# Reworking a Nanobody Against an Asp23/Gls24 Family Protein

## The starting design and how it sits

Our target is an Asp23/Gls24 family protein from Actinomycetes, possibly one domain of it; "Asp23" here is a family name, not a residue. The binder is a nanobody, numbered sequentially along the chain shown rather than by an antibody scheme.

Target sequence: MPLPPPAERGATVIPDRVVARIATRVARTALARRAAPPRGGHPEAVAPPDASAATRGGTTRLHLAVDLPYPTDIPGVSLDIQRDVAERVTELTGLPVTEVTVTVRRLVPKAGFARGRVQ

Starting binder sequence: QVQLVESGGGLVQAGGSLRLSCAASGRSISDYAIGWFRQAPGKEREIVGAIIPALNILYYADSVRGRVTISRDYAQNTVYLQMNSLKPEDTAVYYCAAASLSNANGMPRIEAYAYWGQGTQVTVSS

Here is the predicted structure of the unmutated complex.
Amino acid sequence: MPLPPPAERGATVIPDRVVARIATRVARTALARRAAPPRGGHPEAVAPPDASAATRGGTTRLHLAVDLPYPTDIPGVSLDIQRDVAERVTELTGLPVTEVTVTVRRLVPKAGFARGRVQ
Amino acid sequence: QVQLVESGGGLVQAGGSLRLSCAASGRSISDYAIGWFRQAPGKEREIVGAIIPALNILYYADSVRGRVTISRDYAQNTVYLQMNSLKPEDTAVYYCAAASLSNANGMPRIEAYAYWGQGTQVTVSS
């Protein structure tokens, strides 16, 4: 809660790297709620998400890179994550988020799921 | 319904860049998942990447990750494939294809795509 030094108050309010760190943490929590394996998410199920941010003119664009279990509702889970991240980042930073792009890095087959029966 | 026309193919030297366009007509690209595929001589058609434009959801095949970017322009009803650091192995006919949003879970798989363009040739010389 301490204010930044006076020289910084007139320039950039929140660096892109800080916004990205917040987005990564929020995405991790959102993904865990929606795609967590029953066994507590041990090891090979889903790698942690990565995030980047670009702030220009007082608004922020976010990019999230995620792994998703398969089969899953790819559009539905992705939309939920996009919404959660946008809302929480705006809440924590005061920056409007104008775009959240999701790149699905990998589709990780669920344990016991046969490859030829993916739906 | 939706008609797709690829353009932008041609001859390029290894290490070069090329941008392909997939112009859609009849329906908005916002109604579909749009995939880019390629087929090299004697090989099966394979996915390069895909986008769900309305949702800003992207997928890239491992073989091209880091070298390609897919984007869209709603005003021109067009999806683009930007390819960089091209290699002779990228020589192929490139196709764009559309899958209805009800099949969007199949976006990485060729079987989900019902509407196809005629393709554009990309040749990468060494």

Every structure here is predicted, and every change in binding is a model's judgment of a predicted interface, not a measurement.

The nanobody sits where a target helix, running through Ile74, Pro75, Ser78, Leu79 and Gln82, lies beside strands that include Glu99 to Val104 and Leu107. Binder CDR2 does much of the work. The backbones of its Asn56 and Leu58 hydrogen-bond to the target backbone at Val102 and Val104. Between and beside them, Leu55 rests on Leu79 and Ile57 on Pro75 and Ser78, while the side chains of Asn56 and Leu58 lie on Thr101 and Thr103. Framework Tyr60 also meets Thr103. From CDR3, Asn105 contacts Asp73 and Pro75 and its side chain hydrogen-bonds to the backbone of Ile74, while Pro108 covers Leu107.

This is our first parent. Each design below is compared with the parent of its moment.

## p.Leu55Trp with p.Ile57Val

This design carries two CDR2 replacements, p.Leu55Trp and p.Ile57Val, and together they are predicted to be harmful. The parent stays. Trp55 keeps Leu79, adds Pro75 and retains its backbone hydrogen bond to Gln82. Val57 still meets Ser78 but gives up Pro75. The smaller Val side chain may cost some greasy contact, but with both changes made at once, neither can be blamed alone.

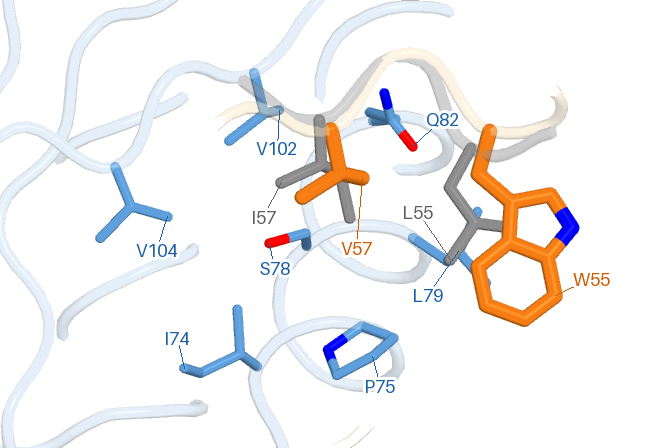
Close-up of p.Leu55Trp and p.Ile57Val, with the old side chains in gray, the new ones in orange and target residues including Pro75, Ser78, Leu79 and Gln82 in blue. In every panel, a dashed line is a polar contact in that particular model; the text follows the consensus of the predictions, so the two can differ.

## p.Ile57Arg

Next comes p.Ile57Arg, also in CDR2, and by the score it is far inferior to the parent, which we keep. Ile57 lies against the target's Pro75 and Ser78. With Arg there, the model no longer settles on a trustworthy placement, so there are no new contacts to read. A likely reason is that a long, charged side chain is a poor substitute for a greasy one beside Pro75.

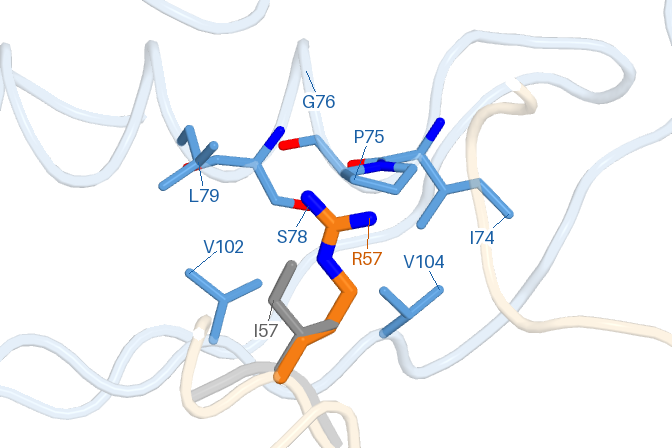
Close-up of p.Ile57Arg, the variant laid onto the earlier design's pose, with target residues including Pro75, Ser78 and Leu79.

## p.Asn56Asp

In the middle of CDR2, p.Asn56Asp is predicted to diminish binding, and the parent carries on unchanged. The backbone pairing with the target's Val102 survives. What changes is the side chain: Asn56 rests on Thr101, whereas Asp56 loses that contact and puts a negative charge close to Glu99, also negative. Repulsion between like charges is the probable cost.

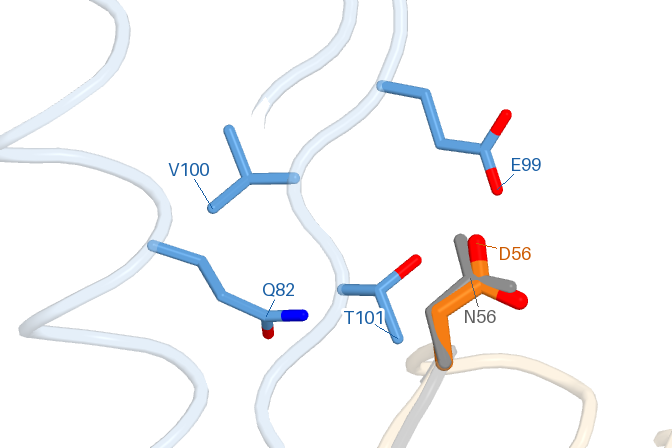
Close-up of p.Asn56Asp, with target residues Gln82, Glu99, Val100 and Thr101.

## p.Asn105Leu

Over in CDR3, p.Asn105Leu is computed to be unfavorable, so the parent holds. The Asn105 side chain hydrogen-bonds to the backbone of target Ile74 and touches Asp73 and Pro75. Leu105 keeps only Asp73. Leu has no polar group to offer that backbone, and the lost hydrogen bond plausibly accounts for the drop.

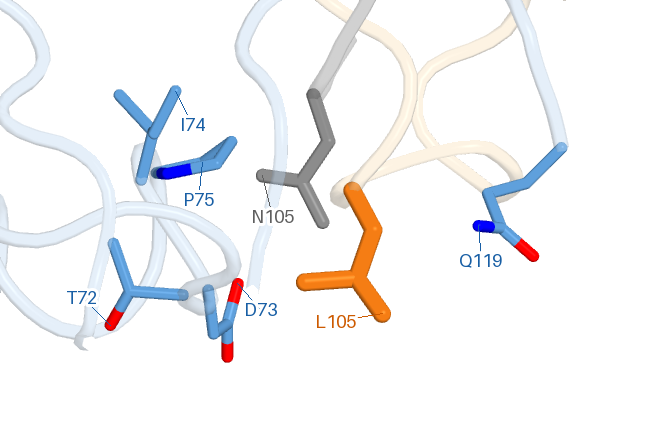
Close-up of p.Asn105Leu, with target residues including Thr72, Asp73, Ile74 and Pro75.

## p.Asn56Leu with p.Arg109Gln

Two replacements arrive together, p.Asn56Leu in CDR2 and p.Arg109Gln in CDR3, and the pair is predicted to boost binding. This design becomes the parent. Leu56 keeps the backbone pairing with Val102 and the contact with Thr101, and now also lies on Glu99. At the other site, Arg109 only grazes the target's Tyr70, while Gln109 hydrogen-bonds to it. Binder Leu55 loses Leu79 along the way. Broader side-chain contact at 56 may help, but this design alone can't divide the credit.

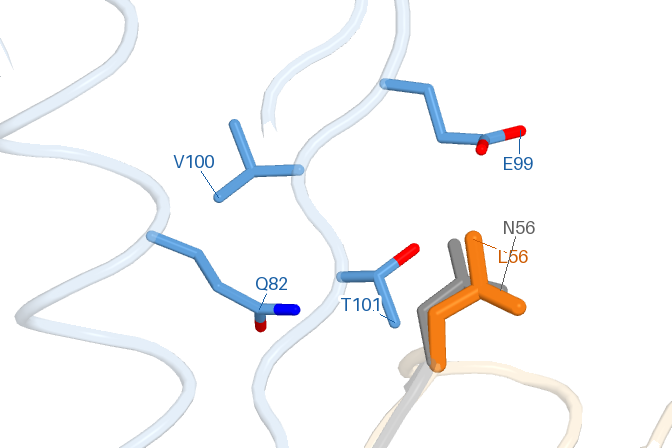
Close-up of p.Asn56Leu, with target residues Gln82, Glu99, Val100 and Thr101.

## p.Pro108Met

With p.Pro108Met, in CDR3, predicted affinity rises again, and the new design takes over as the parent. Pro108 sits on the target's Ile74 and Leu107. Met108 keeps Leu107 and trades Ile74 for Val104. Elsewhere, binder Leu58 picks up Thr101 while Ile52 lets go of Pro75. The likely benefit is a longer, flexible, greasy side chain lying among greasy strand residues.

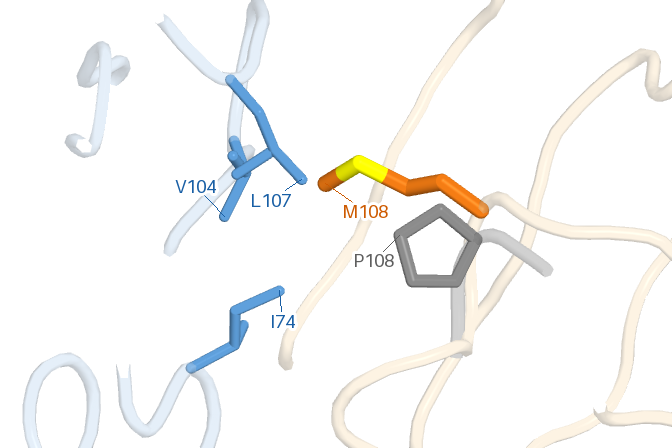
Close-up of p.Pro108Met, with target residues Ile74, Val104 and Leu107.

## p.Leu56Asn

Here p.Leu56Asn puts the original residue back at position 56 while Gln109 stays, and it is inferior by the score. The parent keeps Leu56. Asn56 retains Thr101 and the backbone pairing with Val102 but gives up Glu99. This design isolates the position: in this setting, Leu56 itself is predicted to be helpful, probably through its larger greasy surface.

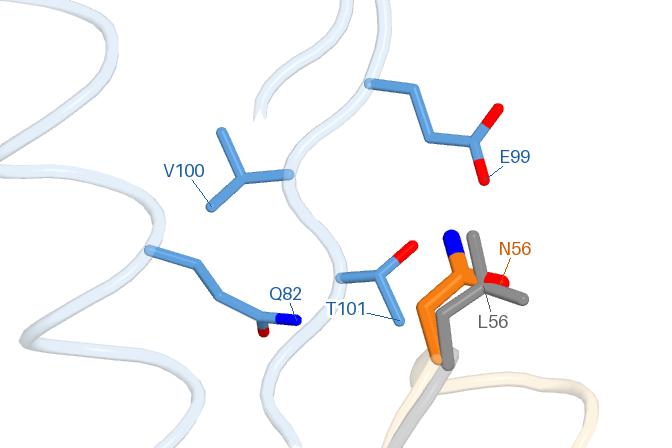
Close-up of p.Leu56Asn, with target residues Gln82, Glu99, Val100 and Thr101.

## p.Asn105Tyr

Back in CDR3, p.Asn105Tyr is predicted to be severely harmful, and the parent is retained. In the parent, the Asn105 side chain hydrogen-bonds to the backbone of the target's Ile74. Tyr105 loses that bond and makes only faint contact with Thr72 and Ile74. The bulkier aromatic ring does not replace what the small amide provides.

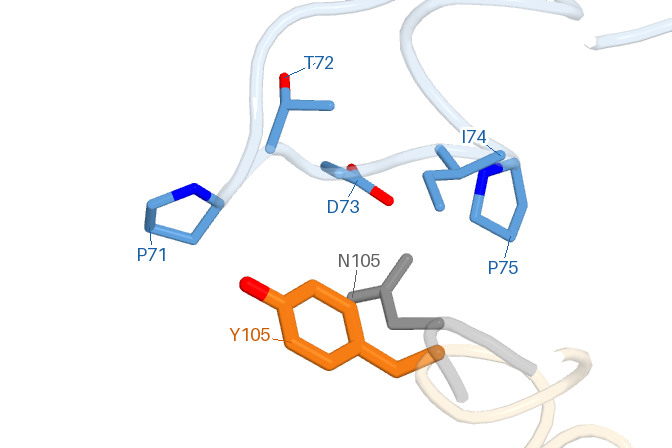
Close-up of p.Asn105Tyr, with target residues including Thr72, Asp73, Ile74 and Pro75.

## p.Ile52Pro

For p.Ile52Pro, in CDR2, predicted affinity falls steeply, and the parent stays put. Ile52 has just a light touch on the target's Pro75, so lost contact seems too small an explanation. With Pro52 the model can't place the binder with confidence. Proline restricts the backbone, which may disturb the loop that presents the rest of CDR2.

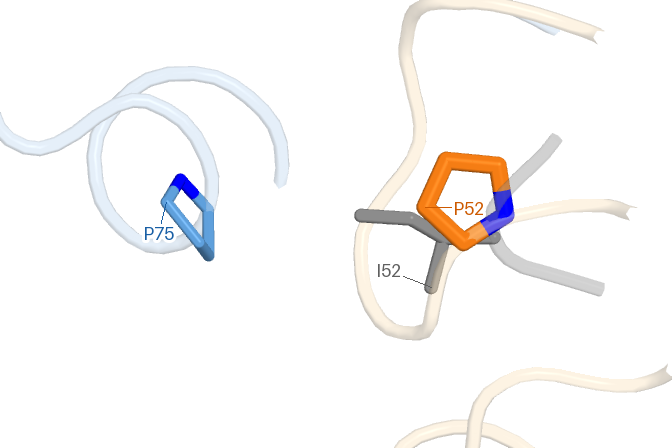
Close-up of p.Ile52Pro, with target residue Pro75.

## p.Gln109Phe

At the far side of CDR3, p.Gln109Phe is computed to be unfavorable, and Gln109 remains in the parent. The contacts are mixed. Phe109 rests more fully on the target's Tyr70, and binder Asn105 gains a hydrogen bond to the backbone of Thr72. Against that, Met108 loses Val104. That loss may matter, but the contacts don't settle the question.

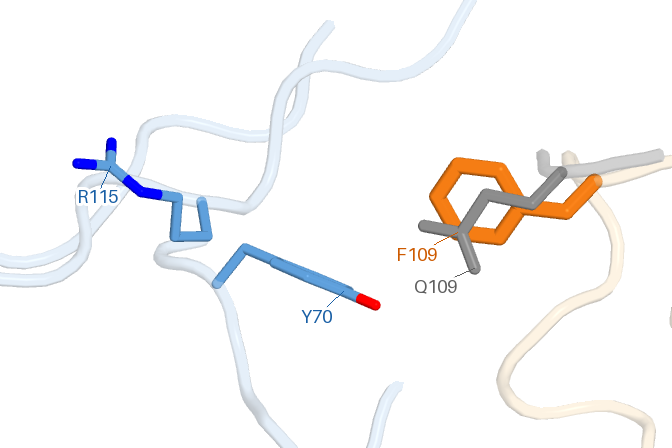
Close-up of p.Gln109Phe, with target residues Tyr70 and Arg115.

## p.Leu55Asn

Now p.Leu55Asn, at the start of the CDR2 contact stretch, is predicted to be harmful, so the parent is unchanged. The backbone hydrogen bond to the target's Gln82 persists. The side chain moves from Pro75 to Leu79, and neighboring Ile52 picks up Pro75. Contact is not plainly lost; more likely, a polar amide simply suits these greasy neighbors less well than Leu does.

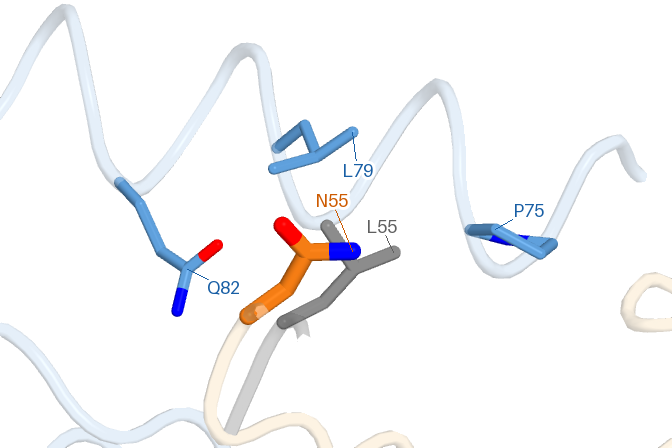
Close-up of p.Leu55Asn, with target residues Pro75, Leu79 and Gln82.

## p.Asn105Thr

Another residue at the same CDR3 position, p.Asn105Thr, is far inferior to the parent by the score and goes no further. Thr is polar and can hydrogen-bond in principle, yet here the bond to the Ile74 backbone disappears. Thr105 only skims Tyr70, Thr72, Asp73 and Ile74 on the target. Binder Ala104 gains Pro75, which evidently doesn't compensate. Thr's shorter side chain may not reach as Asn's does.

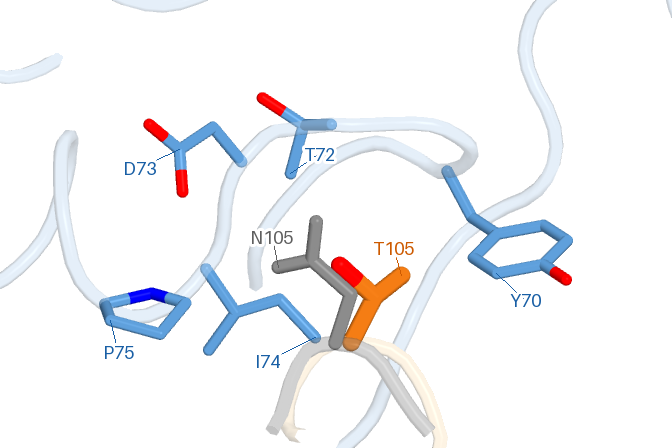
Close-up of p.Asn105Thr, with target residues including Thr72, Asp73, Ile74 and Pro75.

## p.Ala104Ile

One residue earlier, p.Ala104Ile is predicted to diminish binding strongly, and Ala104 stays in the parent. This is a surprise if we look only at position 104, because Ile104 makes fuller contact with the target's Pro75 than Ala does. Leu55 also gains Leu79, although Leu58 loses Thr101. The contacts don't explain so large a drop; crowding from the added bulk is one possibility.

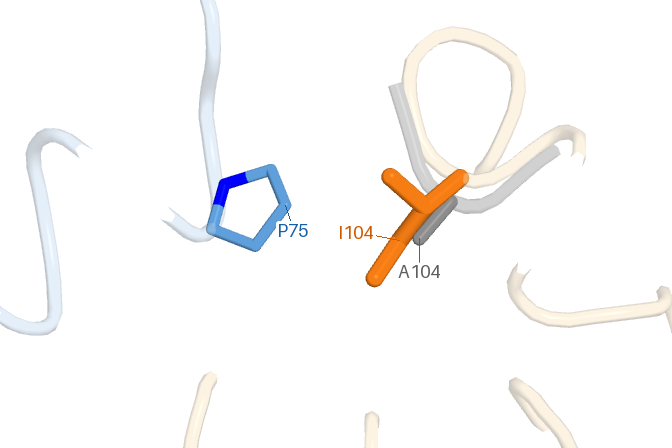
Close-up of p.Ala104Ile, with target residue Pro75.

## p.Leu56Val with p.Leu58Ile

This design pairs p.Leu56Val with p.Leu58Ile, both in CDR2, and the combination is computed to be highly unfavorable. The parent survives. All the backbone pairing with Val102 and Val104 remains. Val56 loses Glu99, however, and Ile58 loses its side-chain contact with Thr101 and Thr103. New contacts from Ile52 to Pro75, and from Tyr59 to Val104 and Leu107, don't rescue the score. Both replacements are branched close to the backbone, which may fit less well here, but their effects can't be separated.

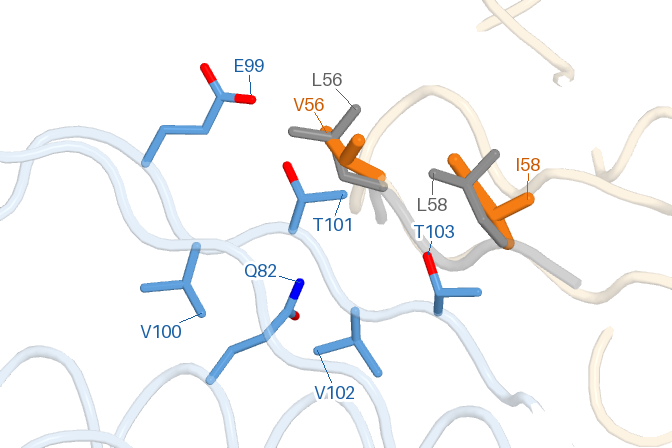
Close-up of p.Leu56Val and p.Leu58Ile, with target residues including Glu99, Thr101, Val102 and Thr103.

## p.Leu56Glu

With p.Leu56Glu, predicted affinity falls sharply, and the parent keeps its Leu. Glu56 holds the backbone pairing with Val102 and still touches Glu99, but it loses Thr101. That remaining contact now sets two negative charges close together, so repulsion is again the likely penalty.

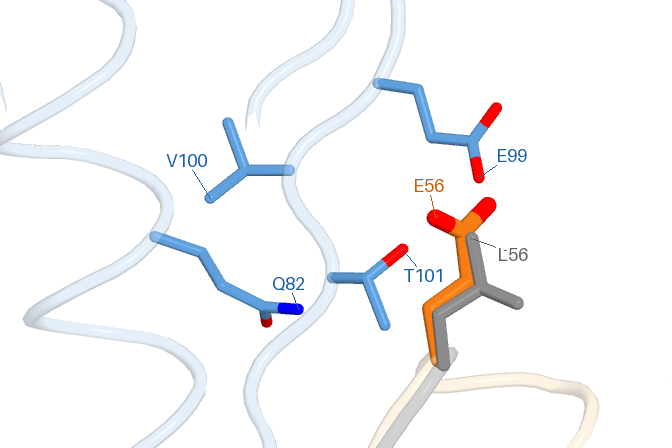
Close-up of p.Leu56Glu, with target residues Gln82, Glu99, Val100 and Thr101.

## p.Ala104Leu

In CDR3 once more, p.Ala104Leu is predicted to be markedly harmful, leaving the parent as it was. Like Ile at this position, Leu104 settles against the target's Pro75, where Ala104 offers only a slight touch. Again, more local contact comes with a much poorer score. The added bulk may be the problem, though the contacts themselves don't show why.

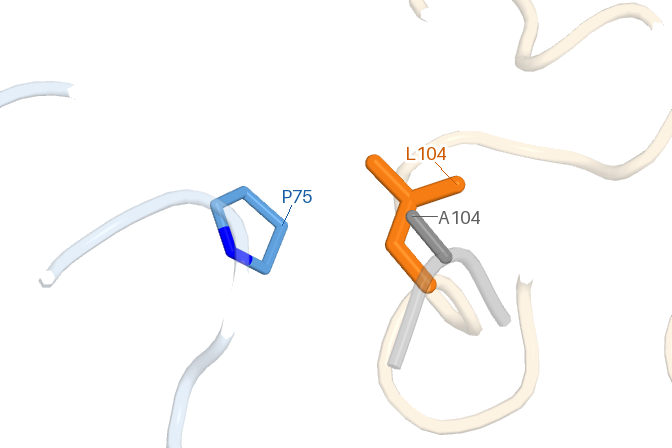
Close-up of p.Ala104Leu, with target residue Pro75.

## p.Met107Phe

Finally, p.Met107Phe, in CDR3, is superior to the parent by the score and is carried forward. Its own contact hardly explains this: Met107 and Phe107 both just brush the target's Ile74. Binder Asn105 does gain a hydrogen bond to the backbone of Thr72, but the same gain accompanies the unfavorable p.Gln109Phe, so it can't be a sufficient reason. The cause stays open.

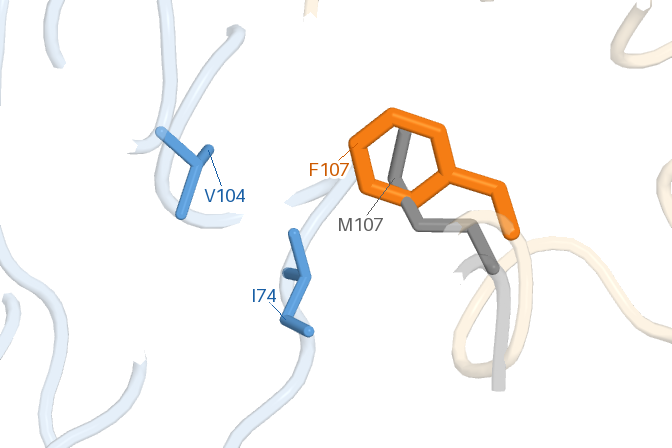
Close-up of p.Met107Phe, with target residues Ile74 and Val104.

## The best design

The best design overall combines p.Asn56Leu, p.Met107Phe, p.Pro108Met and p.Arg109Gln, and is predicted to be far superior to the starting nanobody.

Final binder sequence: QVQLVESGGGLVQAGGSLRLSCAASGRSISDYAIGWFRQAPGKEREIVGAIIPALLILYYADSVRGRVTISRDYAQNTVYLQMNSLKPEDTAVYYCAAASLSNANGFMQIEAYAYWGQGTQVTVSS

The model places this interface with confidence. Leu56 lies on Glu99 and Thr101, Met108 on Val104 and Leu107, and Gln109 now on Arg117. Asn105 reaches the backbones of Thr72 and Ile74, and framework Arg65 hydrogen-bonds to the backbone of Arg105.

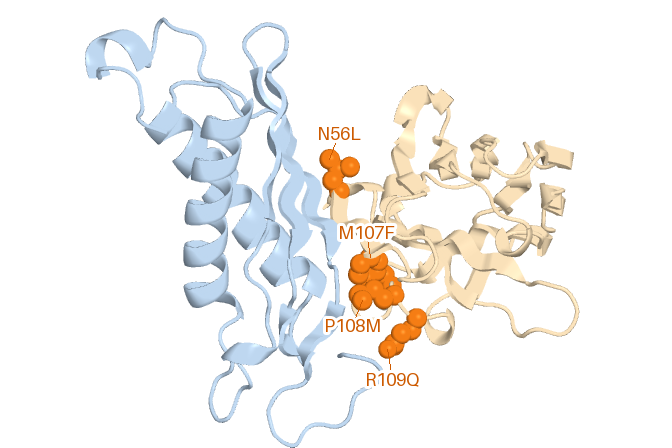
The whole final complex, with the target in pale blue, the binder in pale orange and the side chains that differ from the start as orange spheres.

## What this target wants from a binder

The predictions favor a CDR2 that pairs its backbone with the target strand at Val102 and Val104 while showing mostly greasy side chains. Backbone pairing isn't enough, since several inferior designs keep it. At position 56, Leu is favored over Asn, and acids near Glu99 are best avoided. Leu is also favored at 55, where Asn is worse and Trp was seen only alongside another change. At 57, a greasy Ile suits Pro75 and Ser78, and Arg is strongly disfavored. Keeping Leu at 58 looks sensible, though Ile was seen there only together with Val56. Proline at 52 is best avoided.

In CDR3, Asn105 is the clearest polar requirement: Leu, Tyr and Thr all lose its hydrogen bond to the Ile74 backbone, and all score worse. Position 104 favors small Ala, even though larger residues touch Pro75 more. Position 108 favors flexible, greasy Met over Pro, facing Val104 and Leu107. Phe is favored at 107 for reasons the contacts don't reveal. Gln109 is preferred to Phe, but its advantage over Arg was never tested apart from Leu56.

The broader lesson is to match the character of each patch, greasy against greasy and a well-placed amide against exposed backbone, and not to assume that more contact means better predicted binding.